# Mutating a nanobody against L-fuculose phosphate aldolase

The target is L-fuculose phosphate aldolase from the Terrabacteria group.

Target sequence: MDIKEISRLKEEMCEIGYRIQNNGFVAANDGNITVKIDEGQYLVTPTGASKGYMKPGMISIVNEEGEILDGLFKPSSEFKVHLCVYKHRPDARSVIHTHPPIATAYAVAGIPLDKYFLPEGICGIGSVPIVPYAIPGSQELADSMIPYLKDHNALLLENHGAVTVGNSLSEAYFKTETLEYSAKIMLLTSLIGRSHELPKEEIDKLLTRIREENPKLVHPGYRKYNSI

Starting nanobody, numbered sequentially rather than by an antibody scheme: QVQLVESGGGLVQAGGSLRLSCAASGSISSFNFIGWYRQAPGKQRELVAAITGGGETGYADSVKGRFTLSRDNAKNTVYLQMNSLKPEDTAVYYCNVNGRDDYWGQGTQVTVSS

Here is the predicted structure of the unmutated complex.
């Protein structure tokens, strides 16, 4: 990948970091973003800094061991989570780890986001499982995600937060927005005291249309029902 | 608005030491990133030392082990201690403080004679 594209990606990472902070998807210095730029080479956000006020110079290039190839700052220990995704999802080009409050509340409650209320949620992220708890930054946490990575582009991490996967930085970020928005609707319907999923027939029609528009779709981000 | 004033530059012989100071007109305790850049004649400006709001420090390979960045939030001042100076360290050194807004000092000249 050439220097101009790397520079553009660093700027986009800063913009997305701002949107993450501004939308309240992280507290303090939490969260991390990576972008795969070449085989075994990743752009990483700094640890110990707000993702909402990054500059491109704060973003390092690291190898798969987390060693700095360019830049001043090492990745956080949560980089293991990102590496696990790239290893098991060859289609992944970006991974985002955040603590969206409502989605994280469902991760704390042990309630997965698997109710199909909204076409945009179904199409964008599908069902969202909860990965079993392990110490943040541990290899155990990264390994616990493996059974879910084939069929999901959004994961809740039990008592911790969320991970989203995209074939681009913007796609991974939009899945984060959709995840938190879907969690918010689920919470609001529980407060109203009534909810109604789309019928399976309508979900099947919706997914058929999407596959017709994207015939090479390999990872639909959907599991609650058998795929078409 | 925050104004930054660097001081402590000057002429020093190789192997010597200098301590740069950057005094801020406002609080630096809430900024996200504080860095020292340098620019030698005919070269691009480079980041040589930085500290994040959370206290993580980073140094360019060319200065690692010789330069130490610190800050005193009560005095709204950031420091760069430069030891074992080399002629290659000759440059104008700039203090940068950023968060929501980005602030730069006017620079201070460091000249290391052989």
């Amino acid at each position: 990948m050439d220097i101009k594209e790397i520079s553009r990606l660093k700027e986009e990472m800063c913009e997305i970091g701002y949107r993450i902070q501004n939308n309240g998807f992280v507290a303090a210095n939490d969260g991390n973003i990576t972008v795969k730029i070449d085989e075994g080479q990743y752009l990483v956000t700094p640890t110990g800094a707000s993702k909402g006020y990054m500059k491109p110079g704060m973003i390092s290039i690291v190898n798969e061991e987390g060693e700095i190839l360019d830049g001043l700052f090492k990745p956080s220990s949560e980089f293991k989570v990102h590496l696990c995704v790239y290893k098991h999802r060859p289609d992944a080009r970006s991974v985002i780890h955040t603590h969206p409050p409502i989605a994280t509340a469902y991760a704390v409650a042990g309630i997965p986001l698997d109710k199909y209320f909204l076409p945009e949620g179904i199409c964008g992220i599908g069902s969202v499982p909860i990965v079993p708890y392990a110490i943040p930054g541990s290899q155990e946490l990264a390994d616990s995600m493996i059974p879910y990575l084939k069929d999901h582009n959004a994961l809740l991490l039990e008592n911790h937060g969320a991970v989203t996967v995209g074939n681009s930085l913007s796609e991974a970020y939009f899945k984060t927005e959709t995840l938190e928005y879907s969690a918010k609707i689920m919470l609001l319907t529980s407060l109203i005291g009534r909810s109604h999923e789309l019928p399976k027939e309508e979900i099947d029609k919706l997914l058929t249309r999407i596959r017709e528009e994207n015939p090479k779709l390999v990872h639909p981000g959907y599991r609650k029902y058998n795929s078409i | 608005q925050v104004q930054l004033v660097e001081s402590g530059g000057g002429l020093v012989q190789a192997g010597g030491s200098l301590r740069l100071s950057c005094a801020a007109s406002g609080s630096i305790s809430s900024f996200n990133f504080i860095g020292w850049y340098r620019q030698a004649p005919g070269k691009q400006r480079e980041l040589v030392a930085a500290i994040t709001g959370g206290g993580e420090t980073g140094y360019a390979d060319s200065v690692k082990g010789r330069f130490t960045l610190s800050r005193d939030n009560a005095k709204n001042t950031v420091y760069l201690q430069m030891n074992s100076l080399k002629p290659e360290d000759t440059a104008v050194y700039y203090c940068n403080v950023n968060g929501r807004d980005d602030y730069w000092g006017q620079g201070t000249q460091v000249t290391v004679s052989s």

None of these binders has been made or tested, so all structures and binding effects are predictions.

## Round 1: N32W

With N32W in CDR1, the nanobody is predicted to bind worse than the starting design. N32 rests against target A49, S50 and Y53 and hydrogen-bonds to the backbone of the last two, whereas W32 holds no lasting contact. The bulky indole probably cannot fit where a small amide reaches the backbone. The starting design remains the baseline.

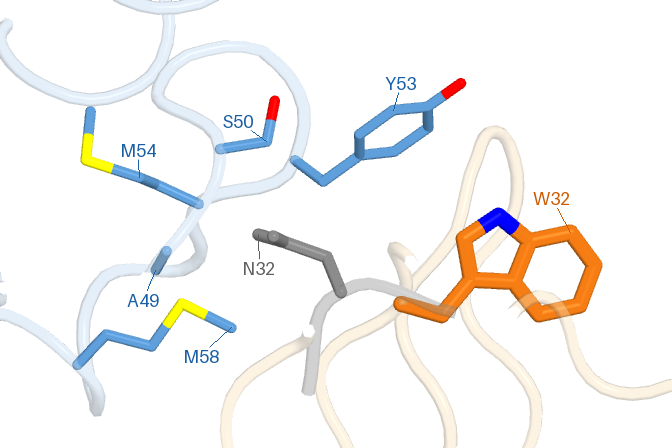
N32W near target A49, S50 and Y53, with the old side chain in gray, the new one in orange and target residues in blue. Here and below, any dashes link polar atoms that lie close in one sampled model; the text counts only contacts that most of the models share.

## Round 2: G53I

G53I in CDR2 scores above the baseline. Glycine only grazes target G48, while isoleucine also brushes N29 and A49. The larger side chain may cover a little more loop surface, though such light contacts explain the gain only in part. G53I is carried forward.

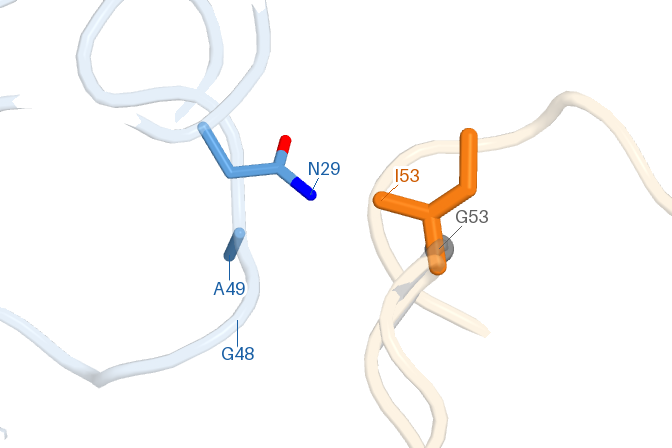
G53I beside target N29, G48 and A49.

## Round 3: T57E/R100F

T57E/R100F alters CDR2 and CDR3, and the modelled interaction gets weaker. Binder position 57 still skims target F73, and F100 lies against target Y53 as the arginine does, so the contacts offer no explanation. Both mutations make the binder's net charge more negative, which could matter, but their effects cannot be separated. Neither is kept.

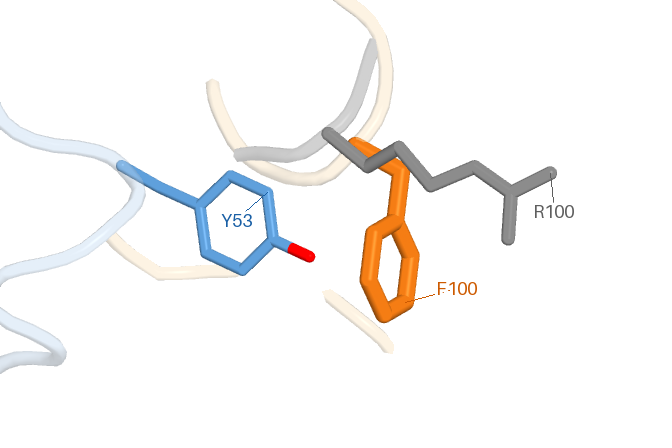
R100F next to target Y53.

## Round 4: T57I/D102E

The T57I/D102E variant is expected to be a stronger binder than the baseline. In CDR3, D102 hardly reaches target K55, but E102 forms a salt bridge with it. Glutamate carries the same charge on a chain one methylene longer, which plausibly closes the gap. I57, like threonine, makes only glancing contact with target F73, though it may also contribute. Both mutations join the baseline.

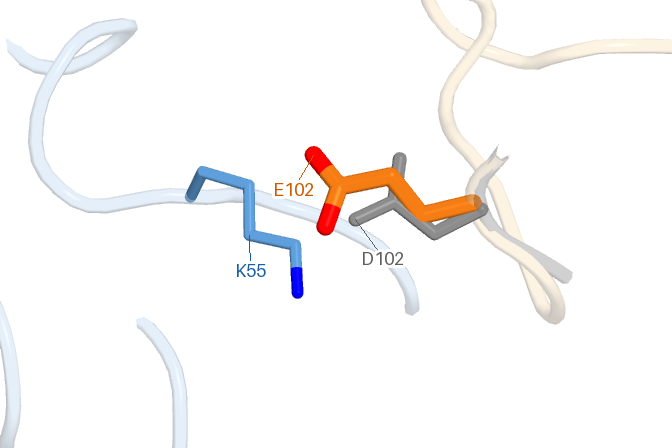
D102E alongside target K55.

## Round 5: Y59I/G99Y

Y59I/G99Y scores far below the baseline. In CDR2, Y59 lightly touches target G71 and L72, and I59 reaches only L72. In CDR3, position 99 stays at the fringe of target Y53 despite its new ring.

The larger changes lie elsewhere. Binder N98 gains a hydrogen bond to the backbone of target Y53, but binder F33 loses its packing against P46 and A49, and the E102 salt bridge disappears. This suggests that the pair shifts how the nanobody sits, and it is discarded.

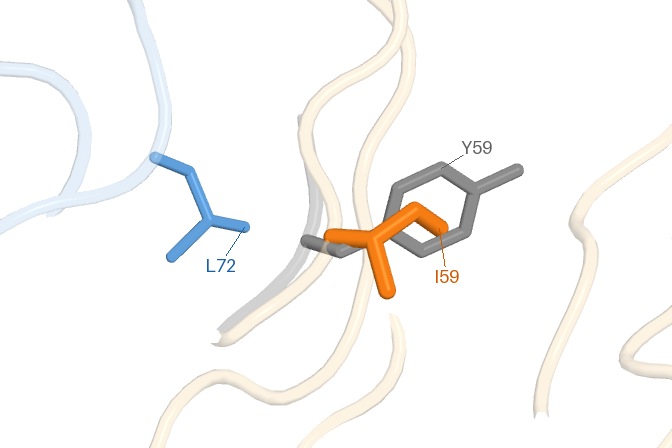
Y59I near target L72.

## Round 6: F33Y/N98K

F33Y/N98K, spanning CDR1 and CDR3, is inferior by the score. F33 nestles among target P46, A49, M58 and F73, while Y33 contacts K55 and M58. Its added hydroxyl may be unwelcome in that nonpolar patch.

K98 lies against target K55 as the asparagine does, but now brings two positive charges together. New packing of binder L47 against target G57, and of binder E102 against K55, evidently does not compensate. The baseline stands.

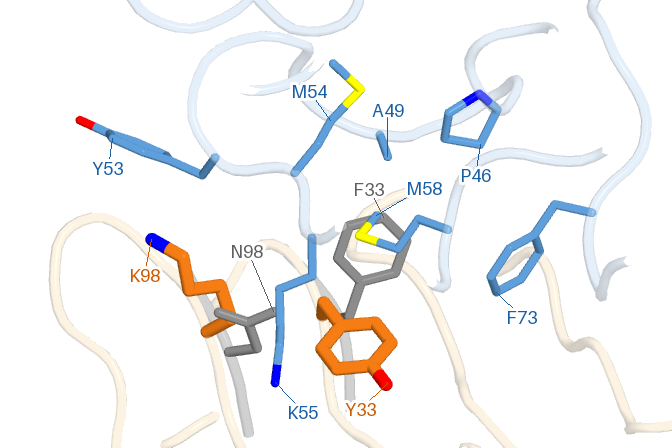
F33Y/N98K among target P46, A49, K55, M58 and F73.

## Round 7: I53G/N98F

After I53G/N98F, the modelled interaction is essentially unchanged. Restoring glycine gives up faint contacts with target N29, A49 and S50, leaving only G48. Meanwhile, F98 spreads across target Y53, M54, K55 and M58, where N98 meets just K55.

Since round 2 favors isoleucine at position 53, a reasonable reading is that a gain from the new ring cancels a loss from the reversion. The baseline keeps I53 and N98.

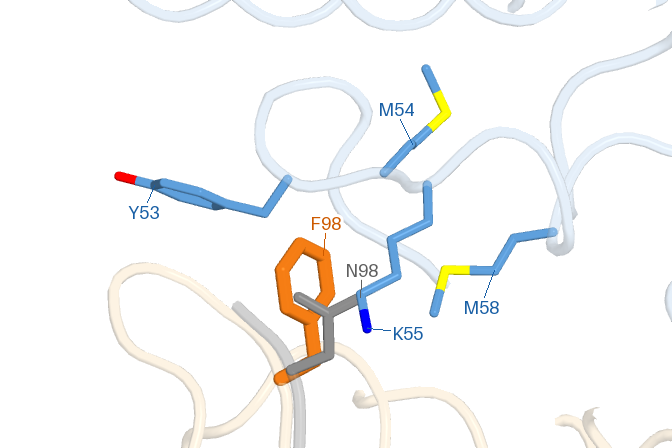
N98F with target Y53, M54, K55 and M58.

## Round 8: R100P

R100P in CDR3 scores about level with the baseline. Proline leans on target Y53 just as arginine does, suggesting that this contact needs neither a long side chain nor a positive charge. With no clear gain, R100 stays.

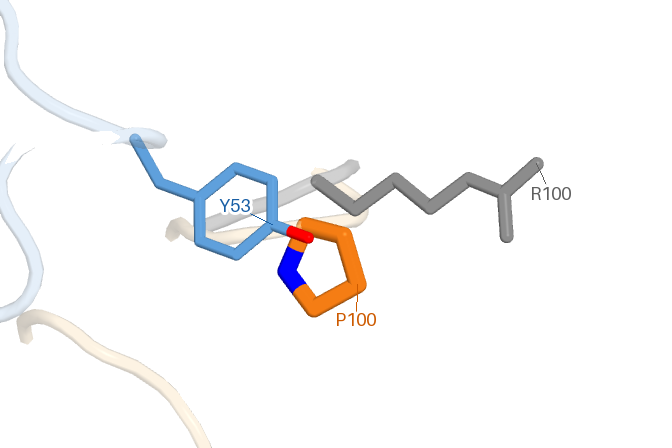
R100P beside target Y53.

## Round 9: G58E/G99A

The nanobody carrying G58E/G99A is predicted to bind much worse. In the baseline, G58 grazes target L72 and F73, and G99 grazes target Y53. The variant cannot be placed reliably on the target, so there are no new contacts to interpret. Glycine allows tight approaches and backbone angles that other residues resist, and either position might depend on that. Both glycines are retained.

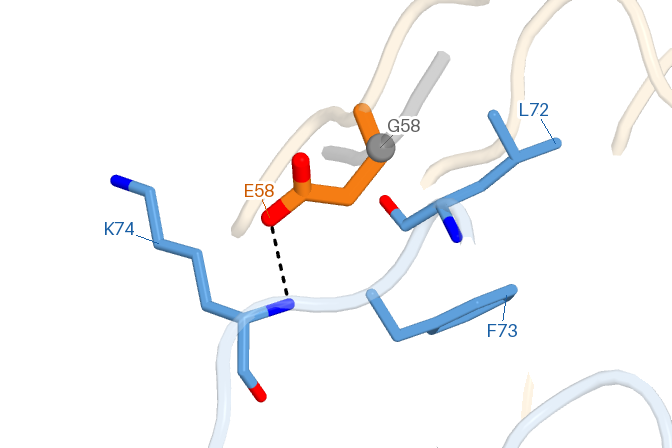
G58E near target L72, F73 and K74.

## Round 10: F33L/N98F

F33L/N98F makes the modelled interaction stronger. The smaller L33 gives up target P46 and A49 but keeps hydrophobic contact with M58 and F73. F98 again extends beyond target K55 to Y53, M54 and M58, and binder framework residue Y37 gains a hydrogen bond to K55.

Both mutated side chains touch M58, so leucine may leave room for the incoming ring. Round 7 also hints that F98 is useful, but neither mutation is tested alone. The pair enters the baseline.

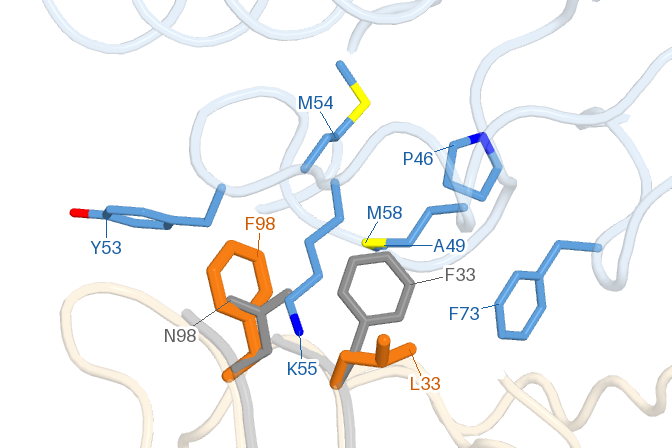
F33L/N98F among target Y53, M54, K55, M58 and F73.

## Round 11: G54S/F98D

The G54S/F98D variant is expected to be a much weaker binder. In CDR2, S54 preserves glycine's backbone-to-backbone hydrogen bond with target G48, adding a further hydrogen bond and some packing there. D98 trades the ring's broad contact for a salt bridge with target K55, and binder Y37 loses its bond to that lysine.

New polar contacts need not be a net gain, because polar groups must shed water to form them. That cost and the lost packing may explain the drop, although S54 could share the blame. The pair is dropped.

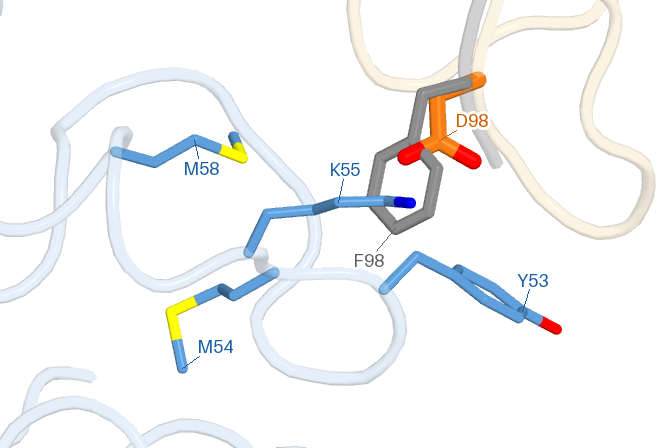
F98D facing target Y53, M54, K55 and M58.

## Round 12: T52S/Y59G

T52S/Y59G, both in CDR2, is far inferior by the score. S52 keeps the hydrogen bond to the backbone of target G48 and the contact with A49, but, lacking threonine's methyl group, it loses F73. Binder F98 also loses its contact with target M58.

G59 skirts target G71 and L72 much as tyrosine does. Both pairs that replace Y59 fare very poorly, so it may support the binder's own structure, though this is unproven. The baseline is unchanged.

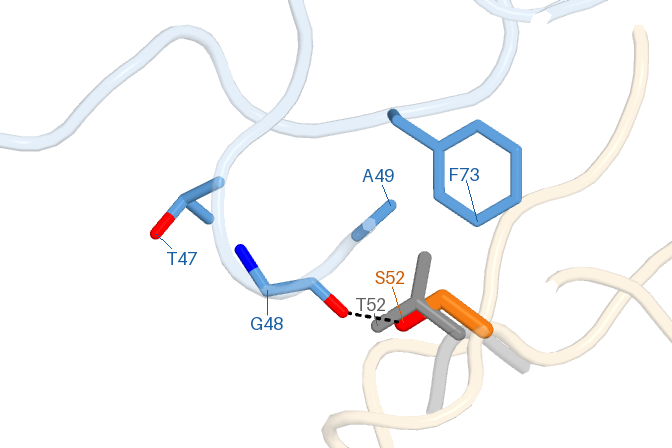
T52S near target G48, A49 and F73.

## Round 13: G58L/R100F

With G58L/R100F, the design scores far below the baseline. G58 normally sits at the edge of target L72 and F73, with R100 against target Y53, but the variant yields no trustworthy binding arrangement.

F100 still contacts Y53 in round 3, whereas both variants that replace G58 leave the placement uncertain. That makes position 58 the likelier cause, perhaps because it lacks room for a side chain. Neither mutation is adopted.

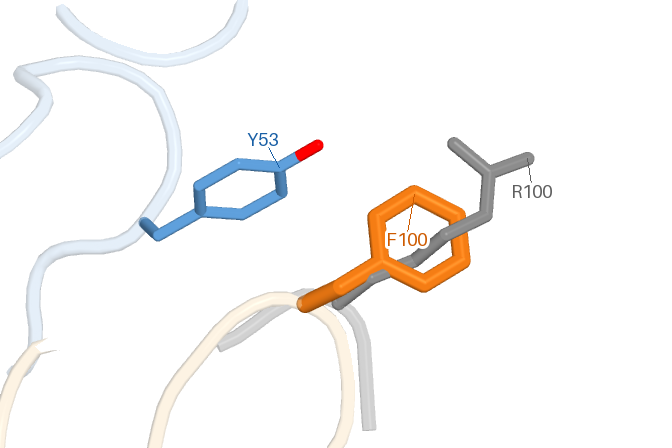
R100F alongside target Y53.

## Round 14: I34T/D101Y

I34T/D101Y is predicted to bind about as well as the baseline. Neither position 34 in CDR1 nor position 101 in CDR3 holds a persistent contact with the target, before or after mutation, which fits the neutral result. The baseline is retained.

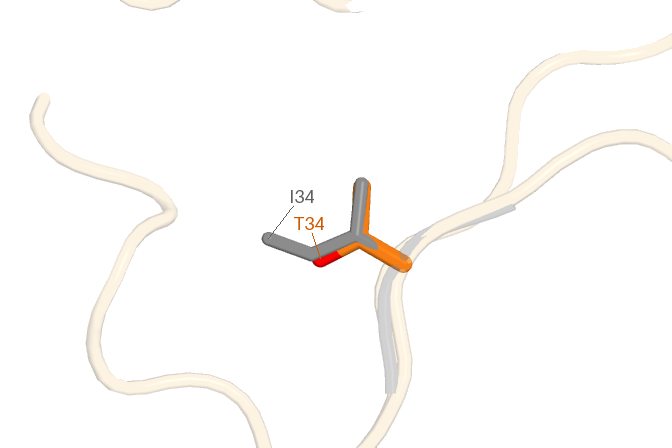
I34T, with no target residue close enough to be drawn.

## The final design

The best design comes from round 10. It carries F33L/G53I/T57I/N98F/D102E, has a confidently modelled interface and is predicted to bind far better than the starting nanobody.

Final sequence: QVQLVESGGGLVQAGGSLRLSCAASGSISSFNLIGWYRQAPGKQRELVAAITIGGEIGYADSVKGRFTLSRDNAKNTVYLQMNSLKPEDTAVYYCNVFGRDEYWGQGTQVTVSS

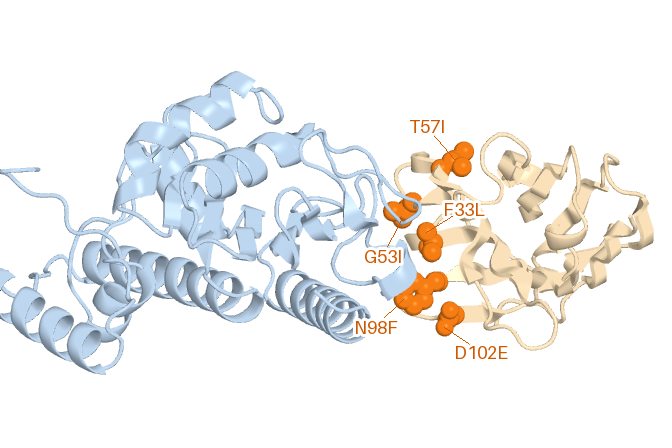
The final complex, with the target in pale blue, the binder in pale orange and side chains that differ from the start as orange spheres.

## What this target wants from a binder

Along the target loop from T47 to Y53, the predictions favor compact residues that hydrogen-bond to the backbone: binder N32, T52 and G54. Isoleucine is preferred to glycine at binder position 53. Binder E56 and L47 add packing against target T47 and L72, respectively.

Around target M58 and F73, the favored combination is hydrophobic, with leucine at binder position 33 and an aromatic ring at 98. Target K55 takes a salt bridge from binder E102, introduced together with I57, and hydrogen bonds from binder Y37 and N96. Either arginine or proline serves at binder position 100, against target Y53.

The predictions argue against tryptophan at binder position 32. With less certainty, since the evidence comes from paired mutations, they also discourage a charge at 98, tyrosine at 33, trimming T52, and replacing G58, Y59 or G99, even though those last three hardly contact the target.